# Designing a nanobody against a Roadblock/LAMTOR2 domain protein

The target was a Roadblock/LAMTOR2 domain-containing protein from Thiosocius teredinicola, possibly a single domain of the full protein.

Target sequence: MNAKSNVKEVMNKKLKPILSELRNFSNDIEAAAVMSRDGINIASVMDDTVDPDRLGAMCASLLSLGDKTSAELKRGKLKQVLIEGEQGCILMVQIGQRAVLAVVSKPTSNLGMVFLEAKKTVKTIIDSKLI

The site lay along its N-terminal helix and on neighbouring strand and loop residues, a surface mixing hydrophobic and positively charged side chains. The binder was a nanobody, with three binding loops called CDR1, CDR2 and CDR3.

Starting nanobody: QVQLVESGGGLVQPGGSLRLSCAASGFTLSDYFNYWVRQAPGKGPEWLSHMDPDGSEKKYTDSVKGRFTISRDNAKNTLYLQMNSLKPDDTAVYYCVAVDPLDTDLEYWGQGTQVTVSS

Backbone model:
């Protein structure tokens, strides 16, 4: 077994239960993932409708643009990005400086509660010291 | 300017002990997975032991379990390998490796330190 396989196994083992708890919080949550700011999928729980690699690439682009926009308009460090569409939402919340929690939800979700639970999940991950 | 520097290797008799050190600079060692790897002449690398970023899990291969102990001093940003009951088969170059939990293709390696176990 090489180091890459070992690290991925440990990160999944420790993060997937946390993500599963978030996804199980609401029937409206379709996916939850921890990703690097560069779009690398670290751990995820998903329905079959979401491609984790594509989600990662799209999130990285949005976060990069969000960073630039926030800096240009003097709003400081980016904290989160919300994409709200007719068929639901994609929420991206910073985990420290190098990682992101992405949550994908259906349009019938209680968005306020999704935000709150996502923030609790970020705190749990930070407290784990894995990231 | 990430750097890992191993030290503490040398010549030791069978049954002896050595403590290897790996000083990290340019990054915080406890943000990474930390490994000890050795390579004996004519053999591939053997991944001996590792420690998770938070220090909660320590793993060892069967060949060193019970004889080697991995530890880390976060204040000194230094990883250690205590090697007891050394055997001639433990003769190798020992490397410290740090692996990024957010990009496992990023491995940082030290230059290695020679351990020779012989009469």
């Amino acid at each position: 077994m090489n180091a890459k396989s070992n690290v991925k196994e440990v990160m999944n083992k420790k993060l997937k239960p946390i993500l599963s708890e978030l996804r199980n919080f609401s029937n409206d949550i379709e996916a939850a993932a921890v990703m690097s700011r560069d779009g690398i999928n670290i751990a995820s729980v998903m329905d079959d409708t979401v491609d984790p690699d594509r989600l990662g690439a799209m999130c990285a682009s949005l976060l990069s643009l969000g960073d630039k926009t926030s800096a240009e308009l003097k709003r400081g460090k980016l904290k989160q990005v919300l994409i709200e569409g007719e068929q639901g939402c994609i929420l991206m919340v910073q985990i420290g400086q190098r990682a992101v929690l992405a949550v994908v939800s259906k349009p019938t979700s209680n968005l306020g509660m999704v935000f709150l639970e996502a923030k609790k999940t970020v705190k749990t991950i930070i407290d784990s010291k894995l990231i | 300017q990430v750097q890992l520097v191993e030290s503490g290797g040398g010549l030791v008799q069978p049954g002896g002990s050595l403590r290897l050190s790996c000083a990290a600079s340019g990054f915080t060692l406890s943000d990474y997975f930390n490994y000890w790897v050795r390579q004996a002449p004519g053999k591939g690398p053997e991944w001996l032991s590792h420690m998770d970023p938070d220090g909660s899990e320590k793993k060892y291969t069967d060949s060193v379990k019970g004889r080697f102990t991995i530890s880390r001093d976060n204040a000194k940003n230094t990883l250690y390998l205590q090697m007891n009951s050394l055997k001639p088969d433990d003769t190798a170059v020992y490397y410290c490796v740090a692996v990024d939990p957010l990009d496992t293709d990023l491995e940082y390696w030290g230059q290695g330190t020679q351990v020779t176990v012989s009469s």

Residues are numbered sequentially along each chain, without an antibody numbering scheme. All structures and binding effects here were predicted computationally, and none was measured. Each variant changed the best nanobody so far, the incumbent, and was compared with it.

## 1. Positions 100 and 102

The first variant changed aspartate 100 to isoleucine and leucine 102 to tyrosine, both in CDR3. Asp100 had formed a salt bridge with the target's Arg98, while Leu102 lay against its Ile42, Arg98 and Ile131.

Predicted affinity decreased, and no reliable pose emerged. Losing the charge pair or crowding the leucine's site could each have been responsible.

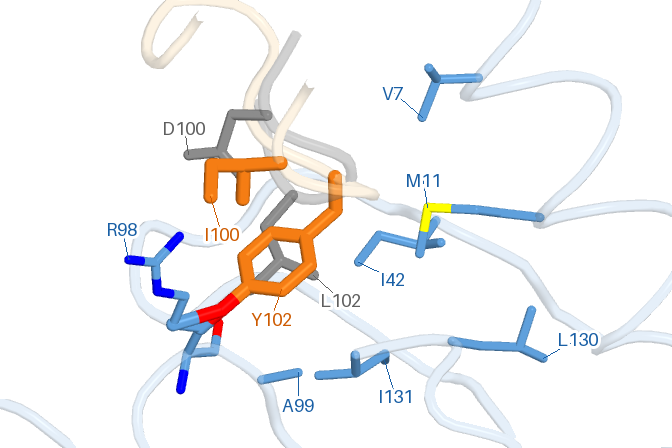
Aspartate 100 to isoleucine and leucine 102 to tyrosine near target Ile42, Arg98 and Ile131, with old side chains gray, new ones orange and target residues blue. Throughout, dashed lines are the polar contacts of just the one model drawn; the discussion ignores those that don't recur across predictions.

## 2. Positions 56, 100 and 104

This variant changed serine 56 to tyrosine in CDR2, plus aspartate 100 to tyrosine and threonine 104 to lysine in CDR3. Ser56 had hydrogen-bonded to the target's Lys14, Asp100 paired with Arg98, and Thr104 touched Lys4 and Val7.

It ranked lower, with an uncertain placement. Removing an acid and adding a lysine probably suited this positive surface poorly. The starting design remained the incumbent.

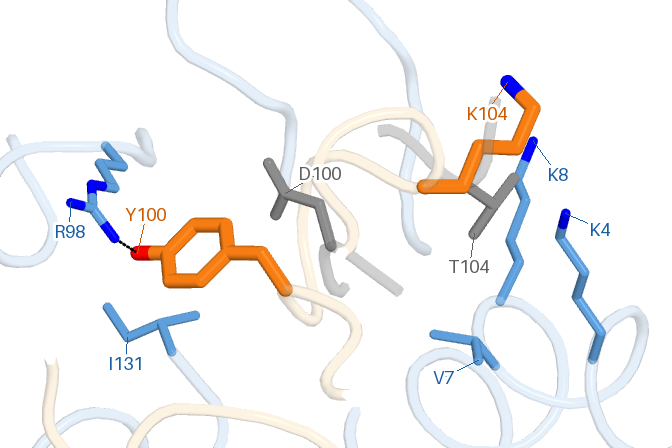
Aspartate 100 to tyrosine and threonine 104 to lysine, with target Lys4, Val7 and Arg98.

## 3. Positions 50 and 57

In CDR2 came histidine 50 to asparagine and glutamate 57 to aspartate. His50 had hydrogen-bonded to the target's Asn6, and Glu57 rested against its Lys14.

The variant was predicted to bind better and became the incumbent. Asp57 formed a salt bridge with Lys14, whereas Asn50 only grazed the target's Met1 and Asn6, and the binder's Tyr35 lost contact with Val7. The new charge pair plausibly outweighed these losses, though neither change was tested alone.

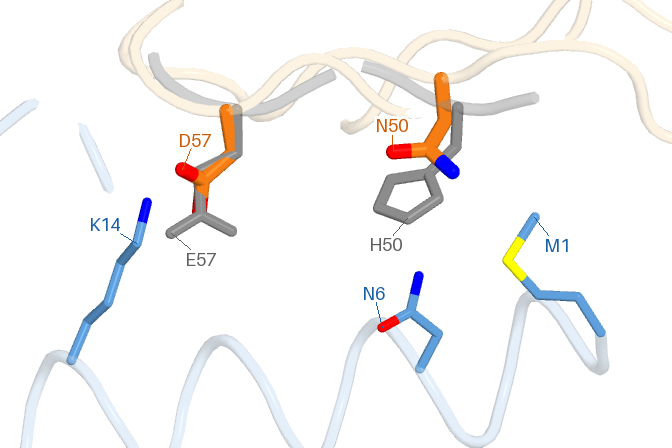
Histidine 50 to asparagine and glutamate 57 to aspartate, with target Met1, Asn6 and Lys14.

## 4. Positions 30, 50 and 101

The changes were serine 30 to tryptophan in CDR1, asparagine 50 to tryptophan, and proline 101 to leucine in CDR3. Ser30 had brushed the target's Lys129, Asn50 grazed Met1 and Asn6, and Pro101 sat against Met11.

Predicted affinity decreased sharply, and the complex could not be modelled confidently. The tryptophans may have been too bulky, or the loop may have needed proline's rigidity.

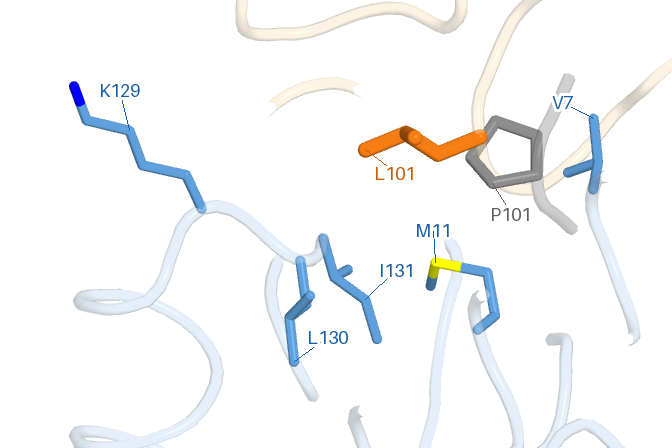
Proline 101 to leucine, with target Val7, Met11 and Leu130.

## 5. Positions 30, 32 and 107

Next came serine 30 to threonine and tyrosine 32 to phenylalanine in CDR1, with glutamate 107 to aspartate in CDR3. Ser30 and Glu107 had only brushed the target's Lys129 and Lys4, respectively, and Tyr32 had no stable contact.

This combination ranked lower. Thr30 still brushed Lys129, while Phe32 and Asp107 made no lasting contact. Such small differences did not clearly explain the result.

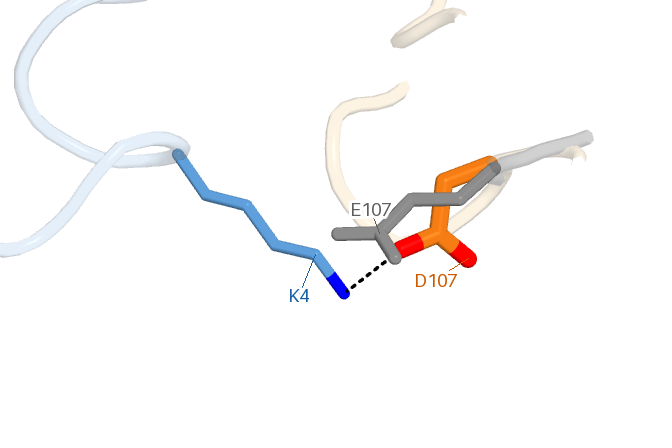
Glutamate 107 to aspartate, beside target Lys4.

## 6. Positions 101, 102 and 105

CDR3 received proline 101 to glutamine, leucine 102 to tryptophan and aspartate 105 to leucine. The first two had covered the target's Met11 and the patch around Ile42, while Asp105 formed a salt bridge with its Lys4.

The variant was predicted to bind much worse and had no dependable pose. Loop shape, packing and charge pairing may all have suffered.

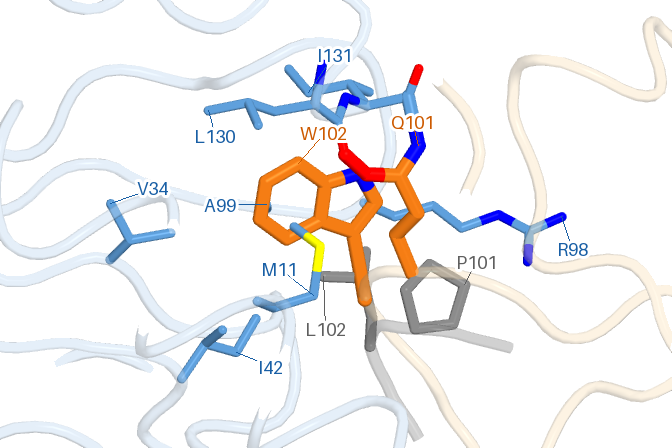
Proline 101 to glutamine and leucine 102 to tryptophan, with target Met11, Ile42 and Ile131.

## 7. Position 35

The sole change was tyrosine 35 to isoleucine, in CDR1. Tyr35 had pressed against the target's Ala3 and hydrogen-bonded to its backbone.

Predicted affinity decreased greatly, leaving the binding mode uncertain. Isoleucine is shorter and lacks a hydroxyl, so it probably could not replace the tyrosine's reach or hydrogen bond.

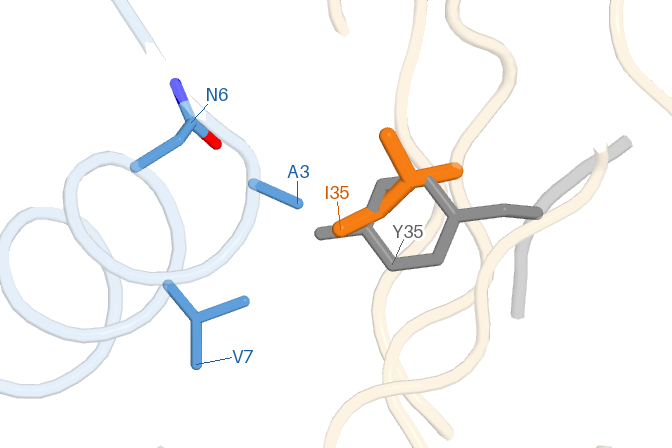
Tyrosine 35 to isoleucine, with target Ala3, Asn6 and Val7.

## 8. Positions 35 and 100

This variant combined tyrosine 35 to phenylalanine with aspartate 100 to threonine. The original residues had bonded to the target's Ala3 backbone and Arg98, respectively.

It ranked far lower and gave no trustworthy pose. Phenylalanine keeps the ring without the hydroxyl, so the result was consistent with that hydrogen bond mattering, but the missing acid could also have explained it.

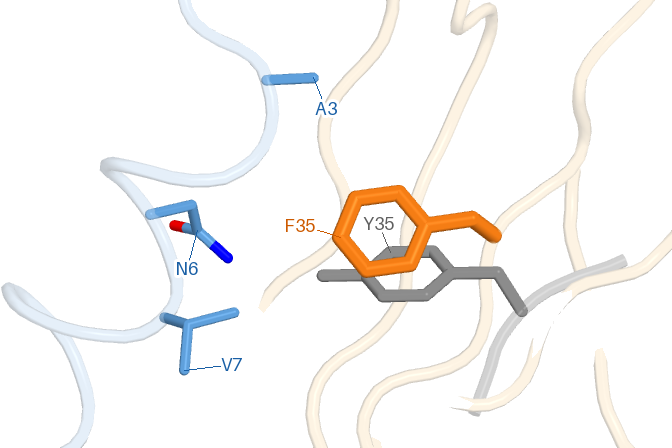
Tyrosine 35 to phenylalanine, with target Ala3, Asn6 and Val7.

## 9. Position 54

One CDR2 change was made, aspartate 54 to glutamine. Asp54 had formed a salt bridge with the target's Lys14.

Predicted affinity increased, making this variant the incumbent. Gln54 hydrogen-bonded to the target's Lys14 and Ser128 backbone and lay against Leu130. The binder's Asp57 switched from Lys14 to Lys13 and touched Val10, Asn50 gained a hydrogen bond to Asn6, and Val99 lost contact with Val7. The longer amide apparently repaid the lost charge by linking the helix to the target's C-terminal region.

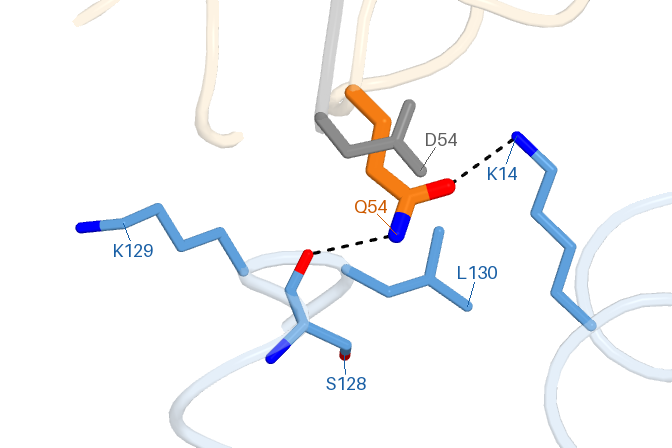
Aspartate 54 to glutamine, with target Lys14, Ser128 and Leu130.

## 10. Positions 56, 104 and 107

The changes were serine 56 to asparagine, threonine 104 to valine and glutamate 107 to methionine. Ser56 had hydrogen-bonded to the target's Lys14, Thr104 touched Lys4 and Val7, and Glu107 just reached Ala3.

The variant ranked higher, and all three changes were carried forward. Asn56 kept the hydrogen bond, Val104 added contact with the target's Lys8, Met107 lay against Lys4, and the binder's Val99 regained Val7. Better nonpolar packing was a likely reason, since lysine offers a hydrocarbon stem as well as a charged tip, but the individual contributions were unresolved.

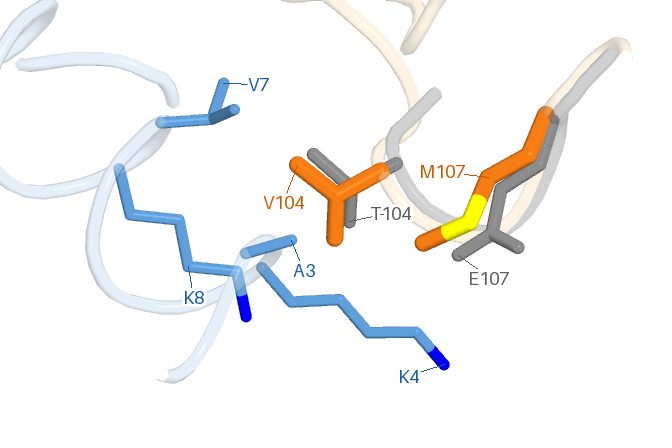
Threonine 104 to valine and glutamate 107 to methionine, with target Lys4, Val7 and Lys8.

## 11. Positions 30 and 103

Here serine 30 to tyrosine accompanied aspartate 103 to glutamate, in CDR3. Ser30 had no stable contact, and Asp103 rested on the target's Ile40.

The pair was predicted to bind far worse. Tyr30 found no steady partner, while the longer Glu103 approached the target's Asp38. Repulsion between these acids was the likelier cause.

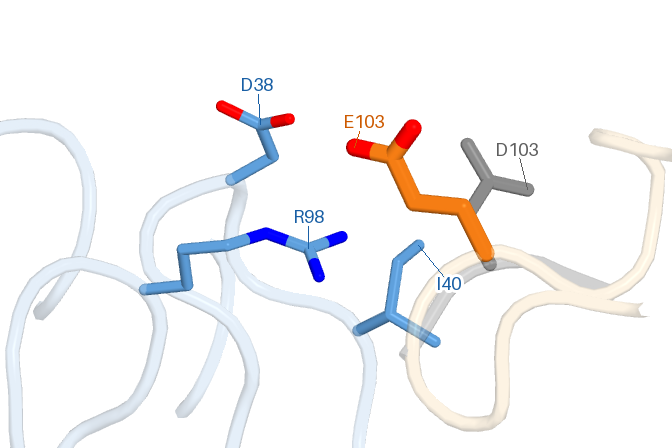
Aspartate 103 to glutamate, with target Asp38, Ile40 and Arg98.

## 12. Positions 57 and 100

This variant changed aspartate 57 to asparagine and aspartate 100 to threonine. Asp57 had touched the target's Val10 and paired with Lys13, and Asp100 paired with Arg98.

It ranked much lower, without a convincing pose. Both replacements were polar but neutral, suggesting that charge mattered at one or both positions.

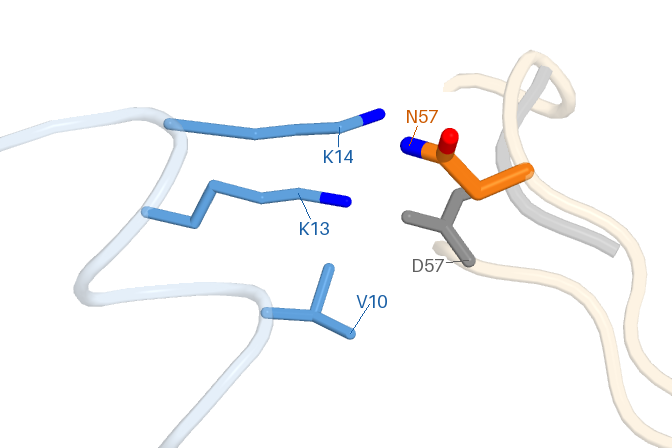
Aspartate 57 to asparagine, with the variant laid onto the earlier design's pose beside target Val10, Lys13 and Lys14.

## 13. Position 105

The only change was aspartate 105 to methionine. Asp105 had formed a salt bridge with the target's Lys4.

A large decrease in predicted affinity followed, and the placement became unreliable. With nothing else changed, this suggested that a nonpolar side chain could not substitute for the acid.

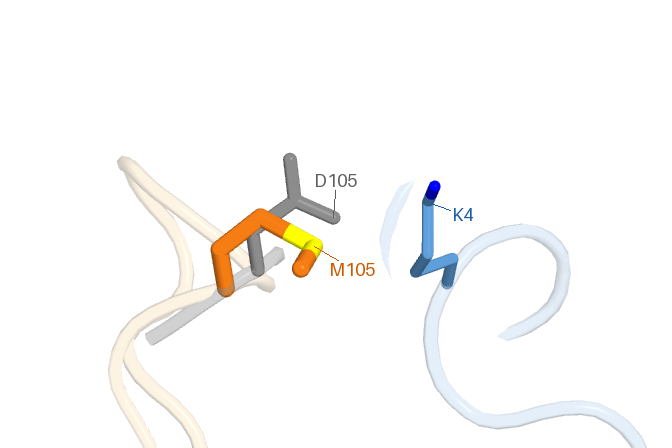
Aspartate 105 to methionine, beside target Lys4.

## 14. Positions 58 and 105

Lysine 58 to isoleucine, in CDR2, was combined with aspartate 105 to glutamate. Lys58 had no lasting target contact, while Asp105 paired with the target's Lys4.

The variant was predicted to bind better and became the incumbent. Glu105 kept the salt bridge and also packed against Lys4, whereas Ile58 made no steady contact. The longer acid probably helped, although removing a positive charge may also have contributed.

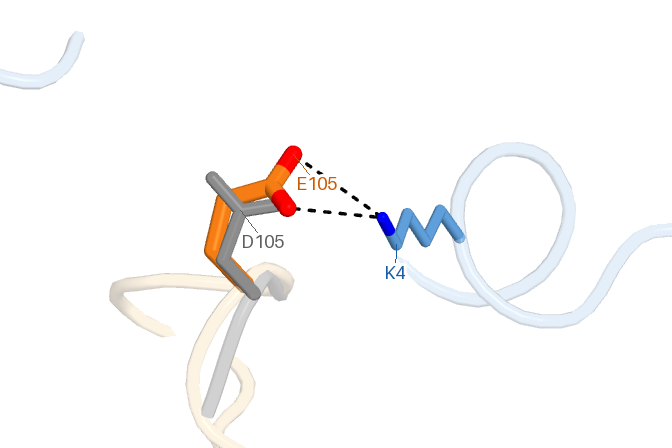
Aspartate 105 to glutamate, beside target Lys4.

## 15. Positions 57 and 102

The changes were aspartate 57 to arginine and leucine 102 to methionine. Asp57 had contacted the target's Val10 and Lys13, and Leu102 nestled against Ile42, Arg98, Ala99 and Ile131.

Predicted affinity decreased steeply, and no reliable complex emerged. Arginine probably repelled Lys13, and flexible methionine may have fitted less snugly than leucine.

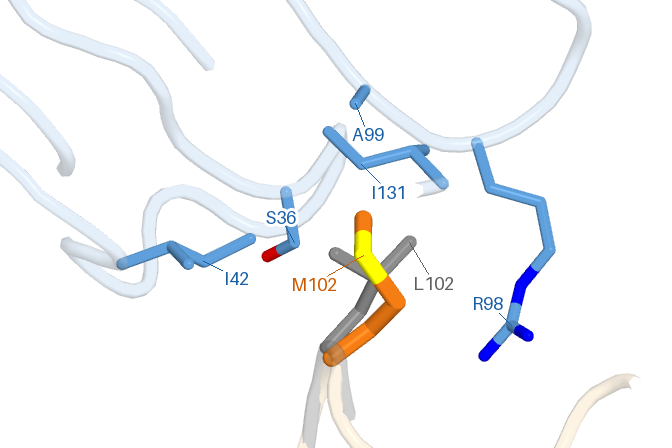
Leucine 102 to methionine, with target Ile42, Arg98, Ala99 and Ile131.

## The resulting design

Variant 14 was the best overall, ranking far higher than the start and having a confidently predicted interface. It carried the changes from variants 3, 9, 10 and 14: Asn50, Gln54, Asn56, Asp57, Ile58, Val104, Glu105 and Met107.

Final nanobody: QVQLVESGGGLVQPGGSLRLSCAASGFTLSDYFNYWVRQAPGKGPEWLSNMDPQGNDIKYTDSVKGRFTISRDNAKNTLYLQMNSLKPDDTAVYYCVAVDPLDVELMYWGQGTQVTVSS

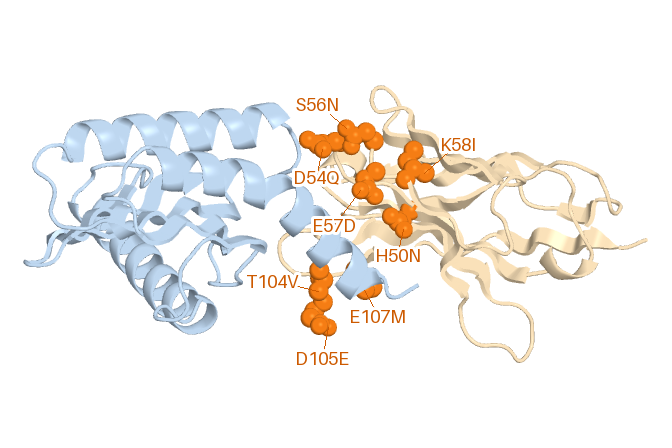
The final complex, with the target pale blue, the binder pale orange and side chains that differ from the start as orange spheres.

## What this target wants from a binder

The predictions favored acids facing the target's positive residues: binder Glu105 at Lys4, Asp100 at Arg98, Asp57 at Lys13 and Asp52 at Lys14. Only position 105's acid was removed alone with a predicted loss, and position 54 did better with glutamine. Hydrogen bonds came from that glutamine, Asn50, Asn56 and Tyr35, whose replacement was disfavored in both attempts.

Nonpolar binder residues completed the modelled interface. Phe33, Val99, Pro101 and Val104 covered the helix around the target's Val7 and Met11, Met107 lay against Lys4, and Leu102 occupied the Ile42 and Ile131 patch.

The predictions argued against neutralizing positions 57, 100 or 105, placing positive residues opposite the target's lysines, extending Asp103 toward the target's Asp38, and replacing Pro101 or Leu102, although most of this evidence came from combined changes.